Client: My target is a three-helix bundle dimerization domain-containing protein from an unclassified Pseudarthrobacter, possibly just one domain of it. I have a 93-residue minibinder against it. What is the site like?

Target sequence: MSDDPKEPLVLRLVERLAASYPELPRDHIEGVVAEEYDVLDHHARIRTYIPILVERSAWNRLHREGTRLSP

Starting binder: SKKNLSVAELIEIHDGFRSLMSFMASKGYNELVDELYDILEDAAEGSKEEARKVEKKMEKAIEKYYKKNPDADPKEAKKLKKKVKKIMKAALN

Co-folded model of the target and the binder:
């Protein structure tokens, strides 16, 4: 709970993605990132690569949704 | 070295890989980018021994792609492999 090391990583990624998708609600972006992080954290044995993998999966979901929602 | 990387170290590693992937994507080398992500996915789910192989696997993938692509600059491949080494030095030490 206290000093969760992944919380700063999640927030940093959310801020970057929100800048790329200003039309999407921030709480939606937060939910997508948190969900993808939880999925990878559950399966991963090595945490070193989780942030770059989460970014890819979250980006892919948001890019798909952004092209549908943005017009 | 320990598996418990600091937040700052994880950020450094993340930014390194993102810069590497973004550069190759900007060149249109999407097949290479996909292969490098596959290497990272396998390493994240694998053992510590498999994670040690990430550097070698990524360097080989970059070298192989650049040799087969007539538009790709071999000096660029050398720079990318050095970048992989730098990222992995942060990840393992």
């Amino acid at each position: 709970m206290s000093d969760d090391p992944k919380e700063p990583l999640v927030l940093r990624l959310v801020e970057r993605l929100a800048a790329s998708y200003p039309e999407l609600p921030r709480d939606h972006i937060e939910g997508v990132v948190a969900e993808e992080y939880d999925v990878l954290d559950h399966h991963a044995r090595i945490r070193t690569y989780i942030p770059i993998l989460v970014e890819r999966s979250a980006w892919n979901r948001l890019h798909r949704e952004g092209t549908r929602l943005s017009p | 070295s320990k598996k418990n990387l600091s937040v700052a170290e994880l950020i450094e590693i993340h930014d390194g890989f993102r810069s590497l992937m973004s550069f190759m994507a900007s060149k249109g080398y999407n097949e290479l980018v996909d292969e490098l992500y596959d290497i990272l996915e396998d390493a994240a789910e694998g053992s510590k021994e498999e994670a040690r192989k990430v550097e070698k696997k990524m360097e080989k993938a970059i070298e192989k792609y650049y040799k087969k692509n007539p538009d790709a600059d071999p000096k660029e491949a050398k720079k990318l492999k050095k970048k992989v080494k730098k990222i992995m030095k942060a990840a393992l030490n």

Consultant: The target offers a hydrophobic patch of Leu9, Tyr49, Pro51, Ile52 and Leu53 on its helices, beside a loop running from Ala44 to Thr48. Its Arg12, Arg16, Arg45, Glu55 and Arg56 add charge. The binder engages mainly through helices 1 and 2. All structures and binding changes here are computed predictions, not measurements.

Client: What do the binder mutations I11E and F17M do?

Consultant: Predicted affinity decreases. In helix 1, Glu11 forms a salt bridge with target Arg12, but binder Asp15 loses its bridges to target Arg12 and Arg16. Met17 keeps the phenylalanine's contact with target Ile52 and loses Tyr49. Either mutation could be responsible. The starting design stays the parent sequence, which only an improvement replaces.

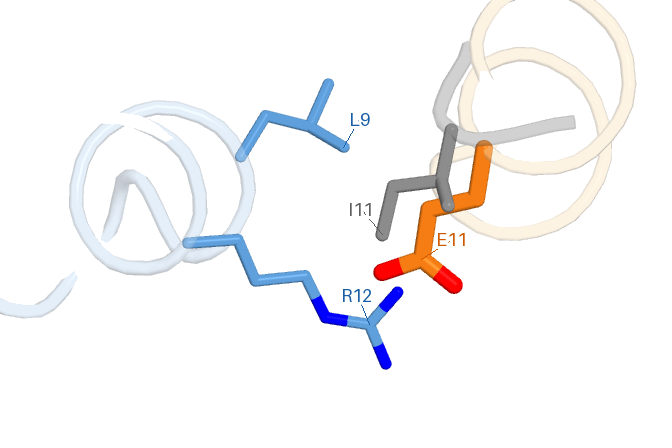
I11E beside target Leu9 and Arg12, with the old side chain gray, the new one orange and target residues blue. Only one of the repeated predictions is pictured each time, with dashes for its possible hydrogen bonds; the description keeps to bonds found in a majority of the models.

Client: How about L5P, K48D and Y65W?

Consultant: They are predicted to be tolerated. In the binder's loops, Pro5 only grazes target Thr48, where leucine packed, and residue 48 trades a faint contact with target Ile46 for one with Arg45. Position 65 in helix 3 has no lasting target contact.

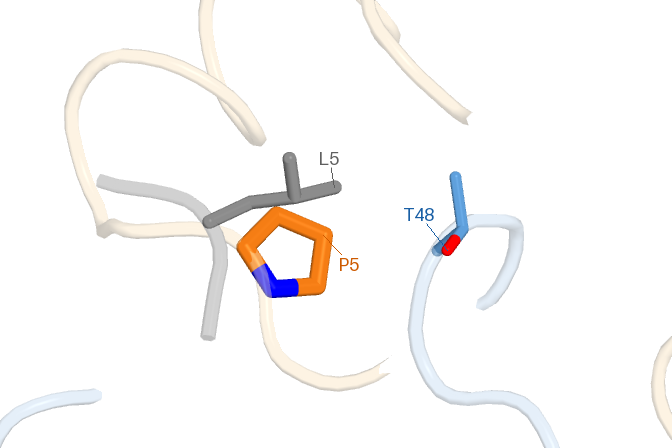
L5P beside target Thr48.

Client: And D34N, E41Q and A44D in helix 2?

Consultant: The modelled interface deteriorates sharply. Asn34 reduces a salt bridge with target Arg56 to a hydrogen bond, while Gln41 still meets target Leu53. Asp44 loses alanine's backbone hydrogen bonds to target Arg45 and Ile46, and binder Ala51 leaves that isoleucine. Loosening two anchors together may explain the drop.

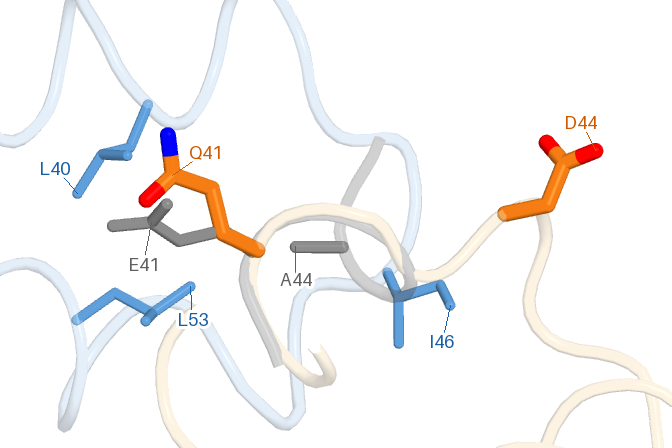
A44D and E41Q near target Leu40, Ile46 and Leu53, with the old binder laid onto the new pose.

Client: What happens with G46D and V54I?

Consultant: Predicted affinity is essentially unchanged. Ile54 in helix 3 rests on target Tyr49 as valine did. In the binder's loop, Asp46 loses glycine's light contacts and Ala51 leaves target Ile46, but Ser47 settles against target Arg45, perhaps compensating.

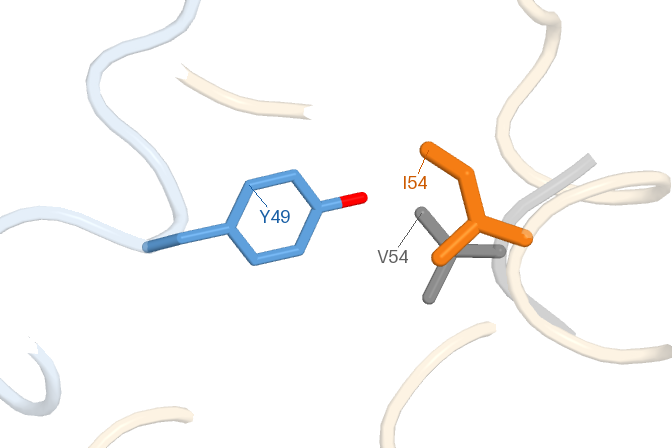
V54I beside target Tyr49.

Client: What about Y37G, E45R and A51V?

Consultant: This variant is a much poorer predicted binder. Gly37 removes a ring that lay against target Ile52 and Arg56, and glycine may also destabilize helix 2. The salt bridge to target Arg56 passes from binder Asp34 to Asp38. Binder residue 45 stays peripheral, and although Val51 adds target Tyr49, that does not rescue the set.

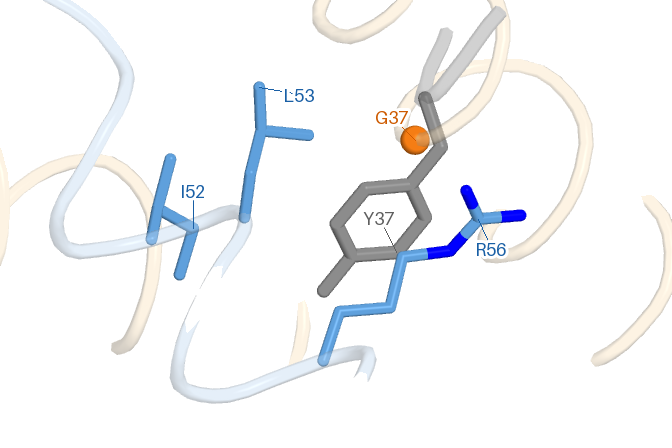
Y37G with target Ile52, Leu53 and Arg56.

Client: Suppose G46D is paired with S47Y?

Consultant: The pair is predicted to be severely damaging. Tyr47 leans on target Arg45, but target Ile46 loses its backbone bond to binder Ala44 and its packing with Ala51. Binder Asp15 also loses target Arg16. Since G46D is tolerated alongside V54I, suspicion falls on the bulky tyrosine or the combination.

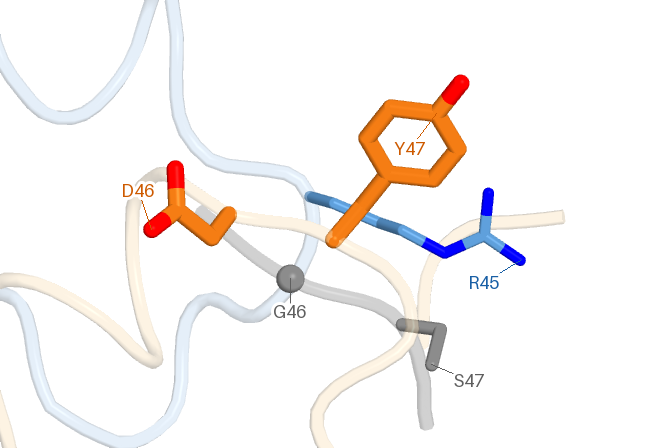
S47Y and G46D near target Arg45.

Client: And S47Y with M21K?

Consultant: Predicted affinity decreases steeply. The binder cannot be placed reliably, so contacts offer no explanation. Met21 in helix 1 had no stable target contact, and Tyr47 is again a suspect, though not isolated.

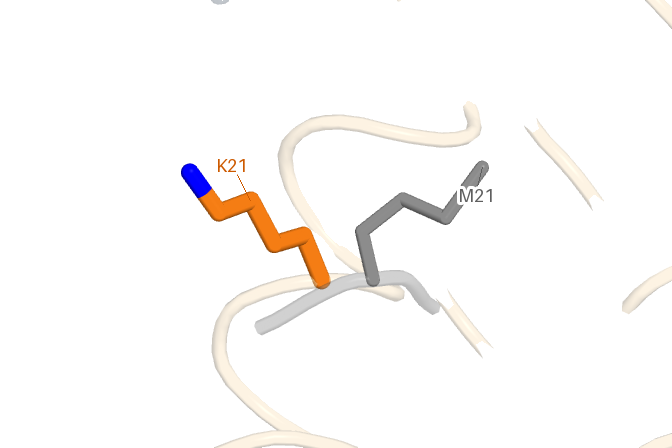
M21K with the variant laid onto the earlier design's pose, where no target residue is close enough to draw.

Client: What do H14N, A51F and V54I give?

Consultant: A poorer predicted binder. His14 in helix 1 touched target Pro51 and Ile52 and hydrogen-bonded to Glu55; Asn14 keeps Pro51 but bonds to the target backbone at Thr48 and Ile52. Phe51 spreads over target Ile46, Thr48 and Tyr49, while binder Phe17 loses target Ile52 and binder Ala43 loses target Tyr49. The new contacts may displace more useful ones.

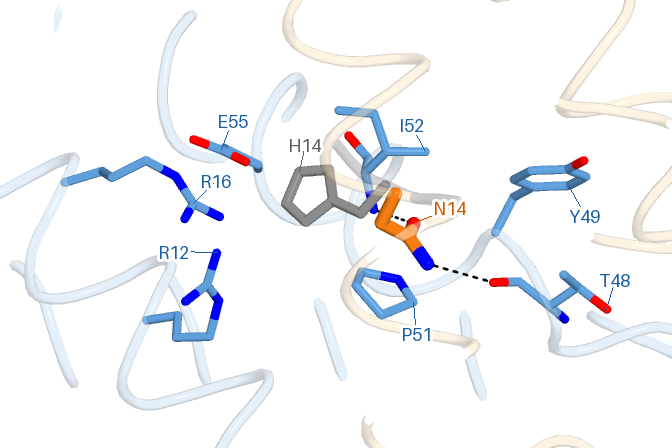
H14N among target Thr48, Pro51, Ile52 and Glu55.

Client: How do M21F and E45L fare?

Consultant: The modelled interface improves, and this becomes the parent sequence. Phe21 reaches target Ile52, which methionine did not hold. Leu45 in helix 2 nestles against target Leu40, His43 and Ala44, where glutamate made only glancing contact. Binder Gly46 gains a backbone hydrogen bond to target Arg45, although binder Ala44 and Ala51 release target Ile46. Added hydrophobic packing probably helps, but neither mutation can be credited alone.

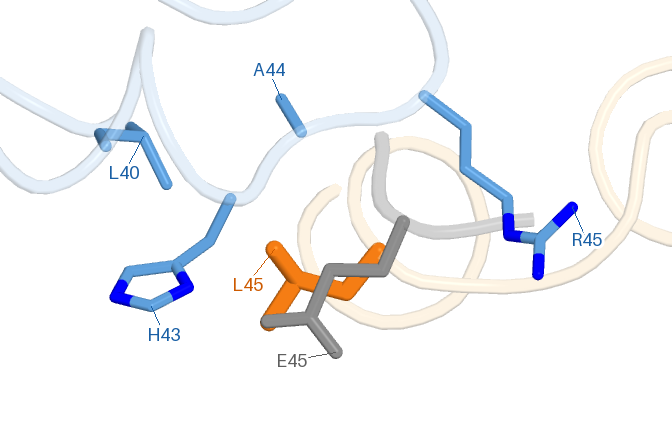
E45L with target Leu40, His43, Ala44 and Arg45.

Client: On that parent sequence, what about I11E, E41F and D42E?

Consultant: Predicted affinity decreases. Glu11 keeps target Leu9 but loses isoleucine's packing against Arg12. Phe41 touches target Leu40 as well as Leu53, residue 42 stays out of contact, and binder Gly46 loses its new bond. Both I11E variants decline, hinting that position 11 prefers a hydrophobic side chain.

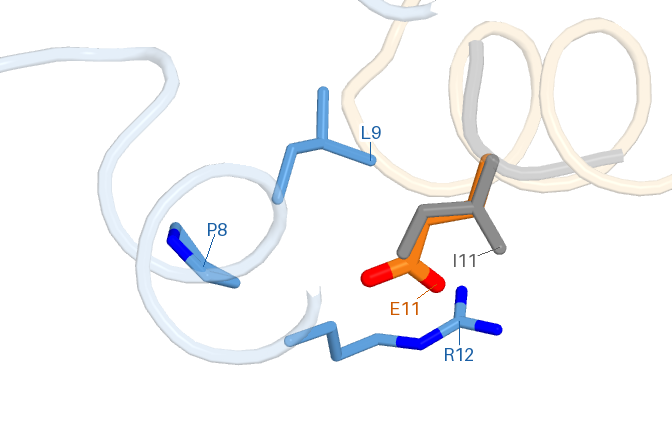
I11E near target Pro8, Leu9 and Arg12.

Client: And H14T, K48D and E49P?

Consultant: Predicted affinity increases, so all three join the parent sequence. Thr14 still sits against target Pro51 and Ile52, without histidine's bond to Glu55. Binder loop residues 48 and 49 hold no target contact before or after. The contacts do not explain the gain; proline might stiffen the loop, and aspartate might suit the arginine-rich site.

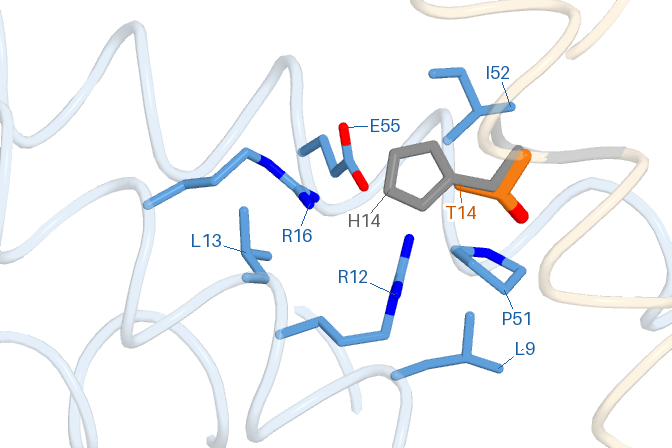
H14T with target Pro51, Ile52 and Glu55.

Client: What follows from E41K and L92A?

Consultant: The modelled interface holds steady. Lys41 has less contact with target Leu53 than glutamate had, binder Tyr37 regains contact with target Ile52, and position 92 in helix 4 lies outside the interface.

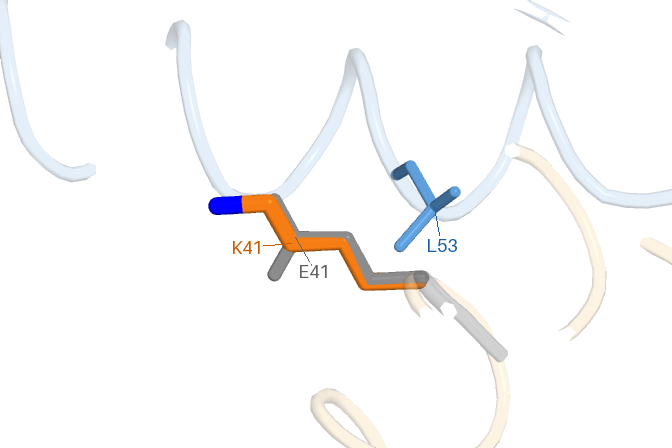
E41K beside target Leu53.

Client: How about R18Y, L40S and A43T?

Consultant: Together they are predicted to be highly damaging. Tyr18 in helix 1 removes a positive charge near target Arg12 and Arg16, but sacrifices a salt bridge to Glu55. In helix 2, Ser40 and Thr43 still touch target Tyr49, now presenting polar groups to its ring. The lost bridge or the weaker hydrophobic cover could be the cause.

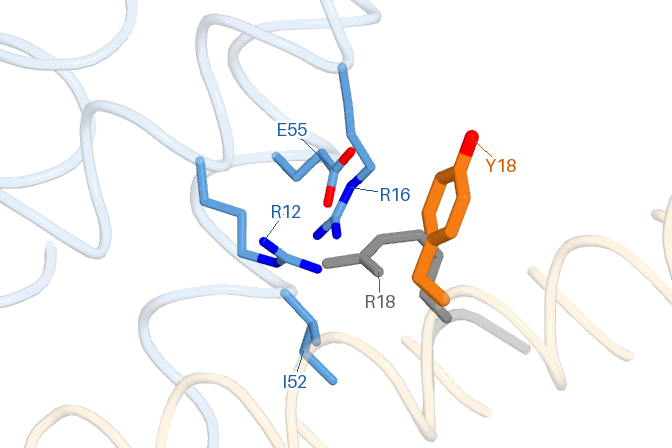
R18Y among target Arg12, Arg16, Ile52 and Glu55.

Client: What do T14Y and E41W do?

Consultant: Predicted affinity stays about level. Tyr14 keeps threonine's partners and adds target Arg12, Leu13 and a hydrogen bond to Glu55. Trp41 extends from target Leu53 to Leu40. Both rings fit, but more contact does not necessarily mean a better prediction.

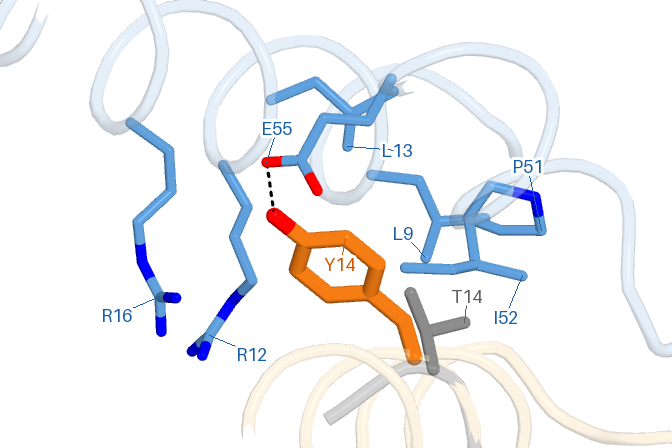
T14Y with target Arg12, Leu13, Pro51, Ile52 and Glu55.

Client: And L5P, V7L and F17L?

Consultant: These are predicted to be tolerated. Pro5 retains target Thr48, and Leu7 in helix 1 shifts from target Pro5 and Pro8 to Pro8 and Leu9. Leu17 keeps target Ile52 while giving up Tyr49, suggesting that an aromatic ring is dispensable here.

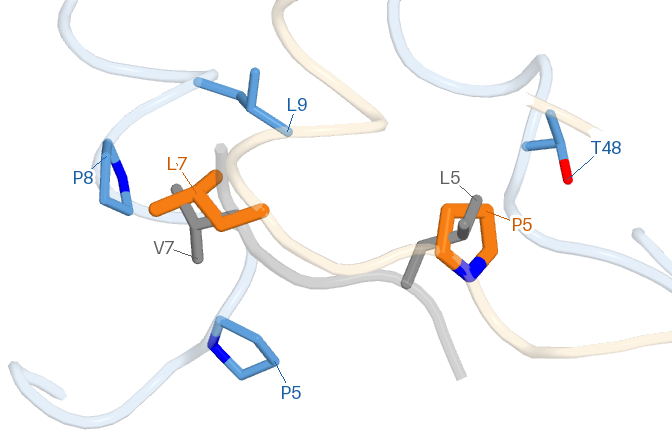
V7L and L5P near target Pro5, Pro8, Leu9 and Thr48.

Client: What happens with A44G and G46D?

Consultant: The modelled interface deteriorates. Gly44 bonds to the backbone of target Ile46 as well as Arg45, but Asp46 loses glycine's bond to that arginine. The starting design, which tolerated G46D, lacked this bond, so the mutation may cost more now. Gly44 could also loosen helix 2.

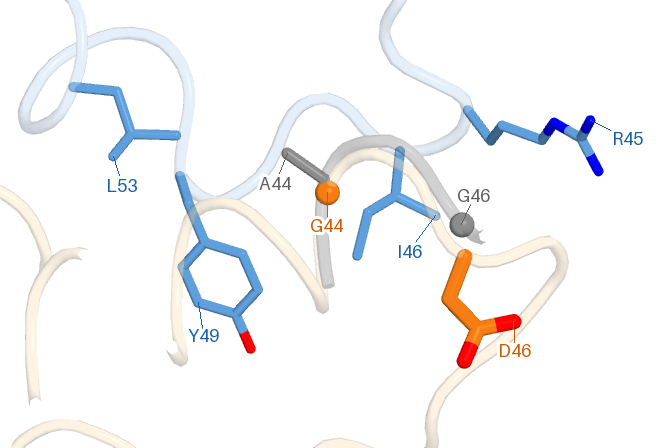
A44G and G46D with target Arg45, Ile46, Tyr49 and Leu53.

Client: How do T14H and L45S compare?

Consultant: They make a poorer predicted binder. His14 recovers its bond to target Glu55, while Ser45 loses leucine's packing against target His43 and Ala44. That fits a hydrophobic preference at 45, though removing Thr14 may contribute.

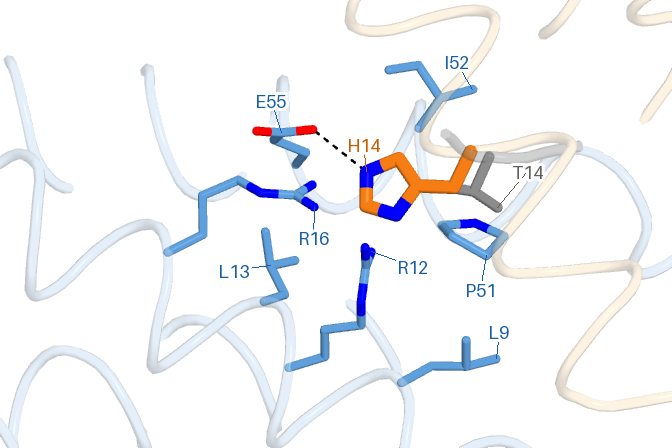
T14H with target Pro51, Ile52 and Glu55.

Client: What about V7L, V33T and K83L?

Consultant: Predicted affinity hardly moves. Leu7 again exchanges target Pro5 for Leu9, and binder positions 33 and 83, in helices 2 and 4, make no persistent target contact.

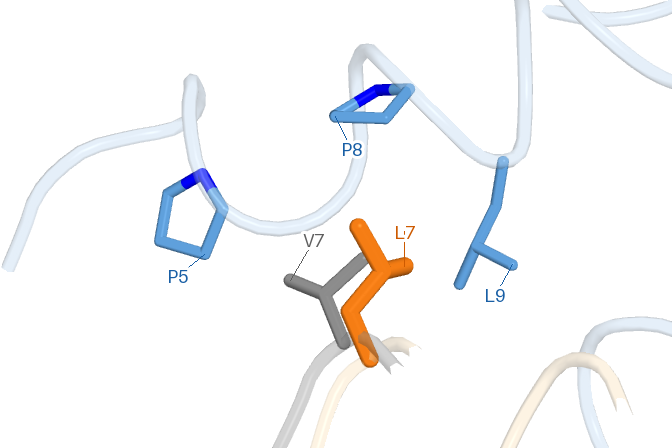
V7L near target Pro5, Pro8 and Leu9.

Client: And N4G, A25K and E41K?

Consultant: The variant is a comparable predicted binder. Lys41 lies against target Leu53 like the glutamate, despite the reversed charge. Binder positions 4, in a loop, and 25, in helix 1, stay off the interface.

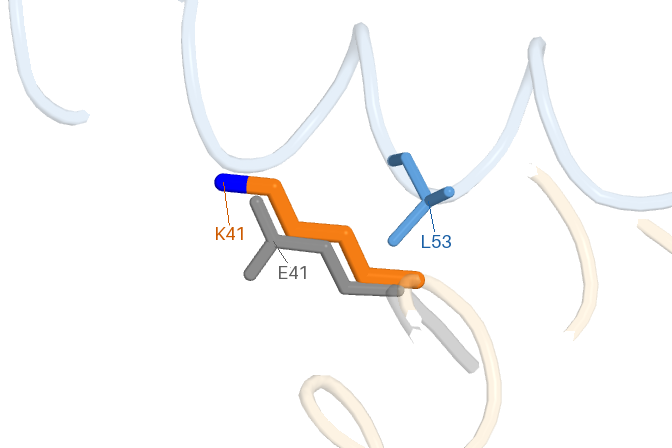
E41K next to target Leu53.

Client: Which design comes out best overall?

Consultant: The parent sequence carrying H14T, M21F, E45L, K48D and E49P. It is a better predicted binder than the start, with a confidently modelled interface.

Final binder: SKKNLSVAELIEITDGFRSLFSFMASKGYNELVDELYDILEDAALGSDPEARKVEKKMEKAIEKYYKKNPDADPKEAKKLKKKVKKIMKAALN

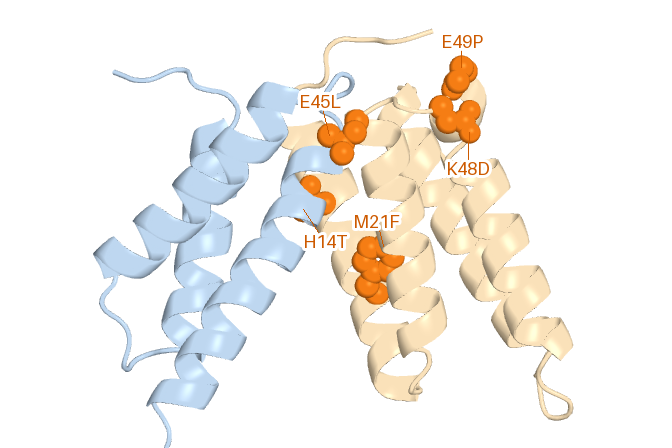
The final complex, with the target pale blue, the binder pale orange and side chains that differ from the start as orange spheres.

Client: So what does this target want from a binder?

Consultant: The predictions favor hydrophobic cover with polar anchors around it, although mutations come in groups, so individual roles are inferred. Binder Phe17 and Phe21 cover target Ile52, binder Leu40, Ala43, Val54 and Met88 surround target Tyr49, and binder Leu45 meets target His43 and Ala44. They also favor isoleucine at 11 against target Leu9 and Arg12, threonine or tyrosine at 14 over target Pro51, and Tyr37 against target Arg56.

The modelled anchors are salt bridges from binder Asp15, Arg18 and Asp34 to target Arg12, Glu55 and Arg56, respectively, plus backbone hydrogen bonds from binder Ala44 and Gly46 to target Arg45. Binder positions 5, 7 and 41 allow some variety. The predictions disfavor variants that put glutamate at 11, tyrosine at 47 or small polar residues at 40, 43 and 45, and those that replace the binder's Arg18, Tyr37 or Ala44.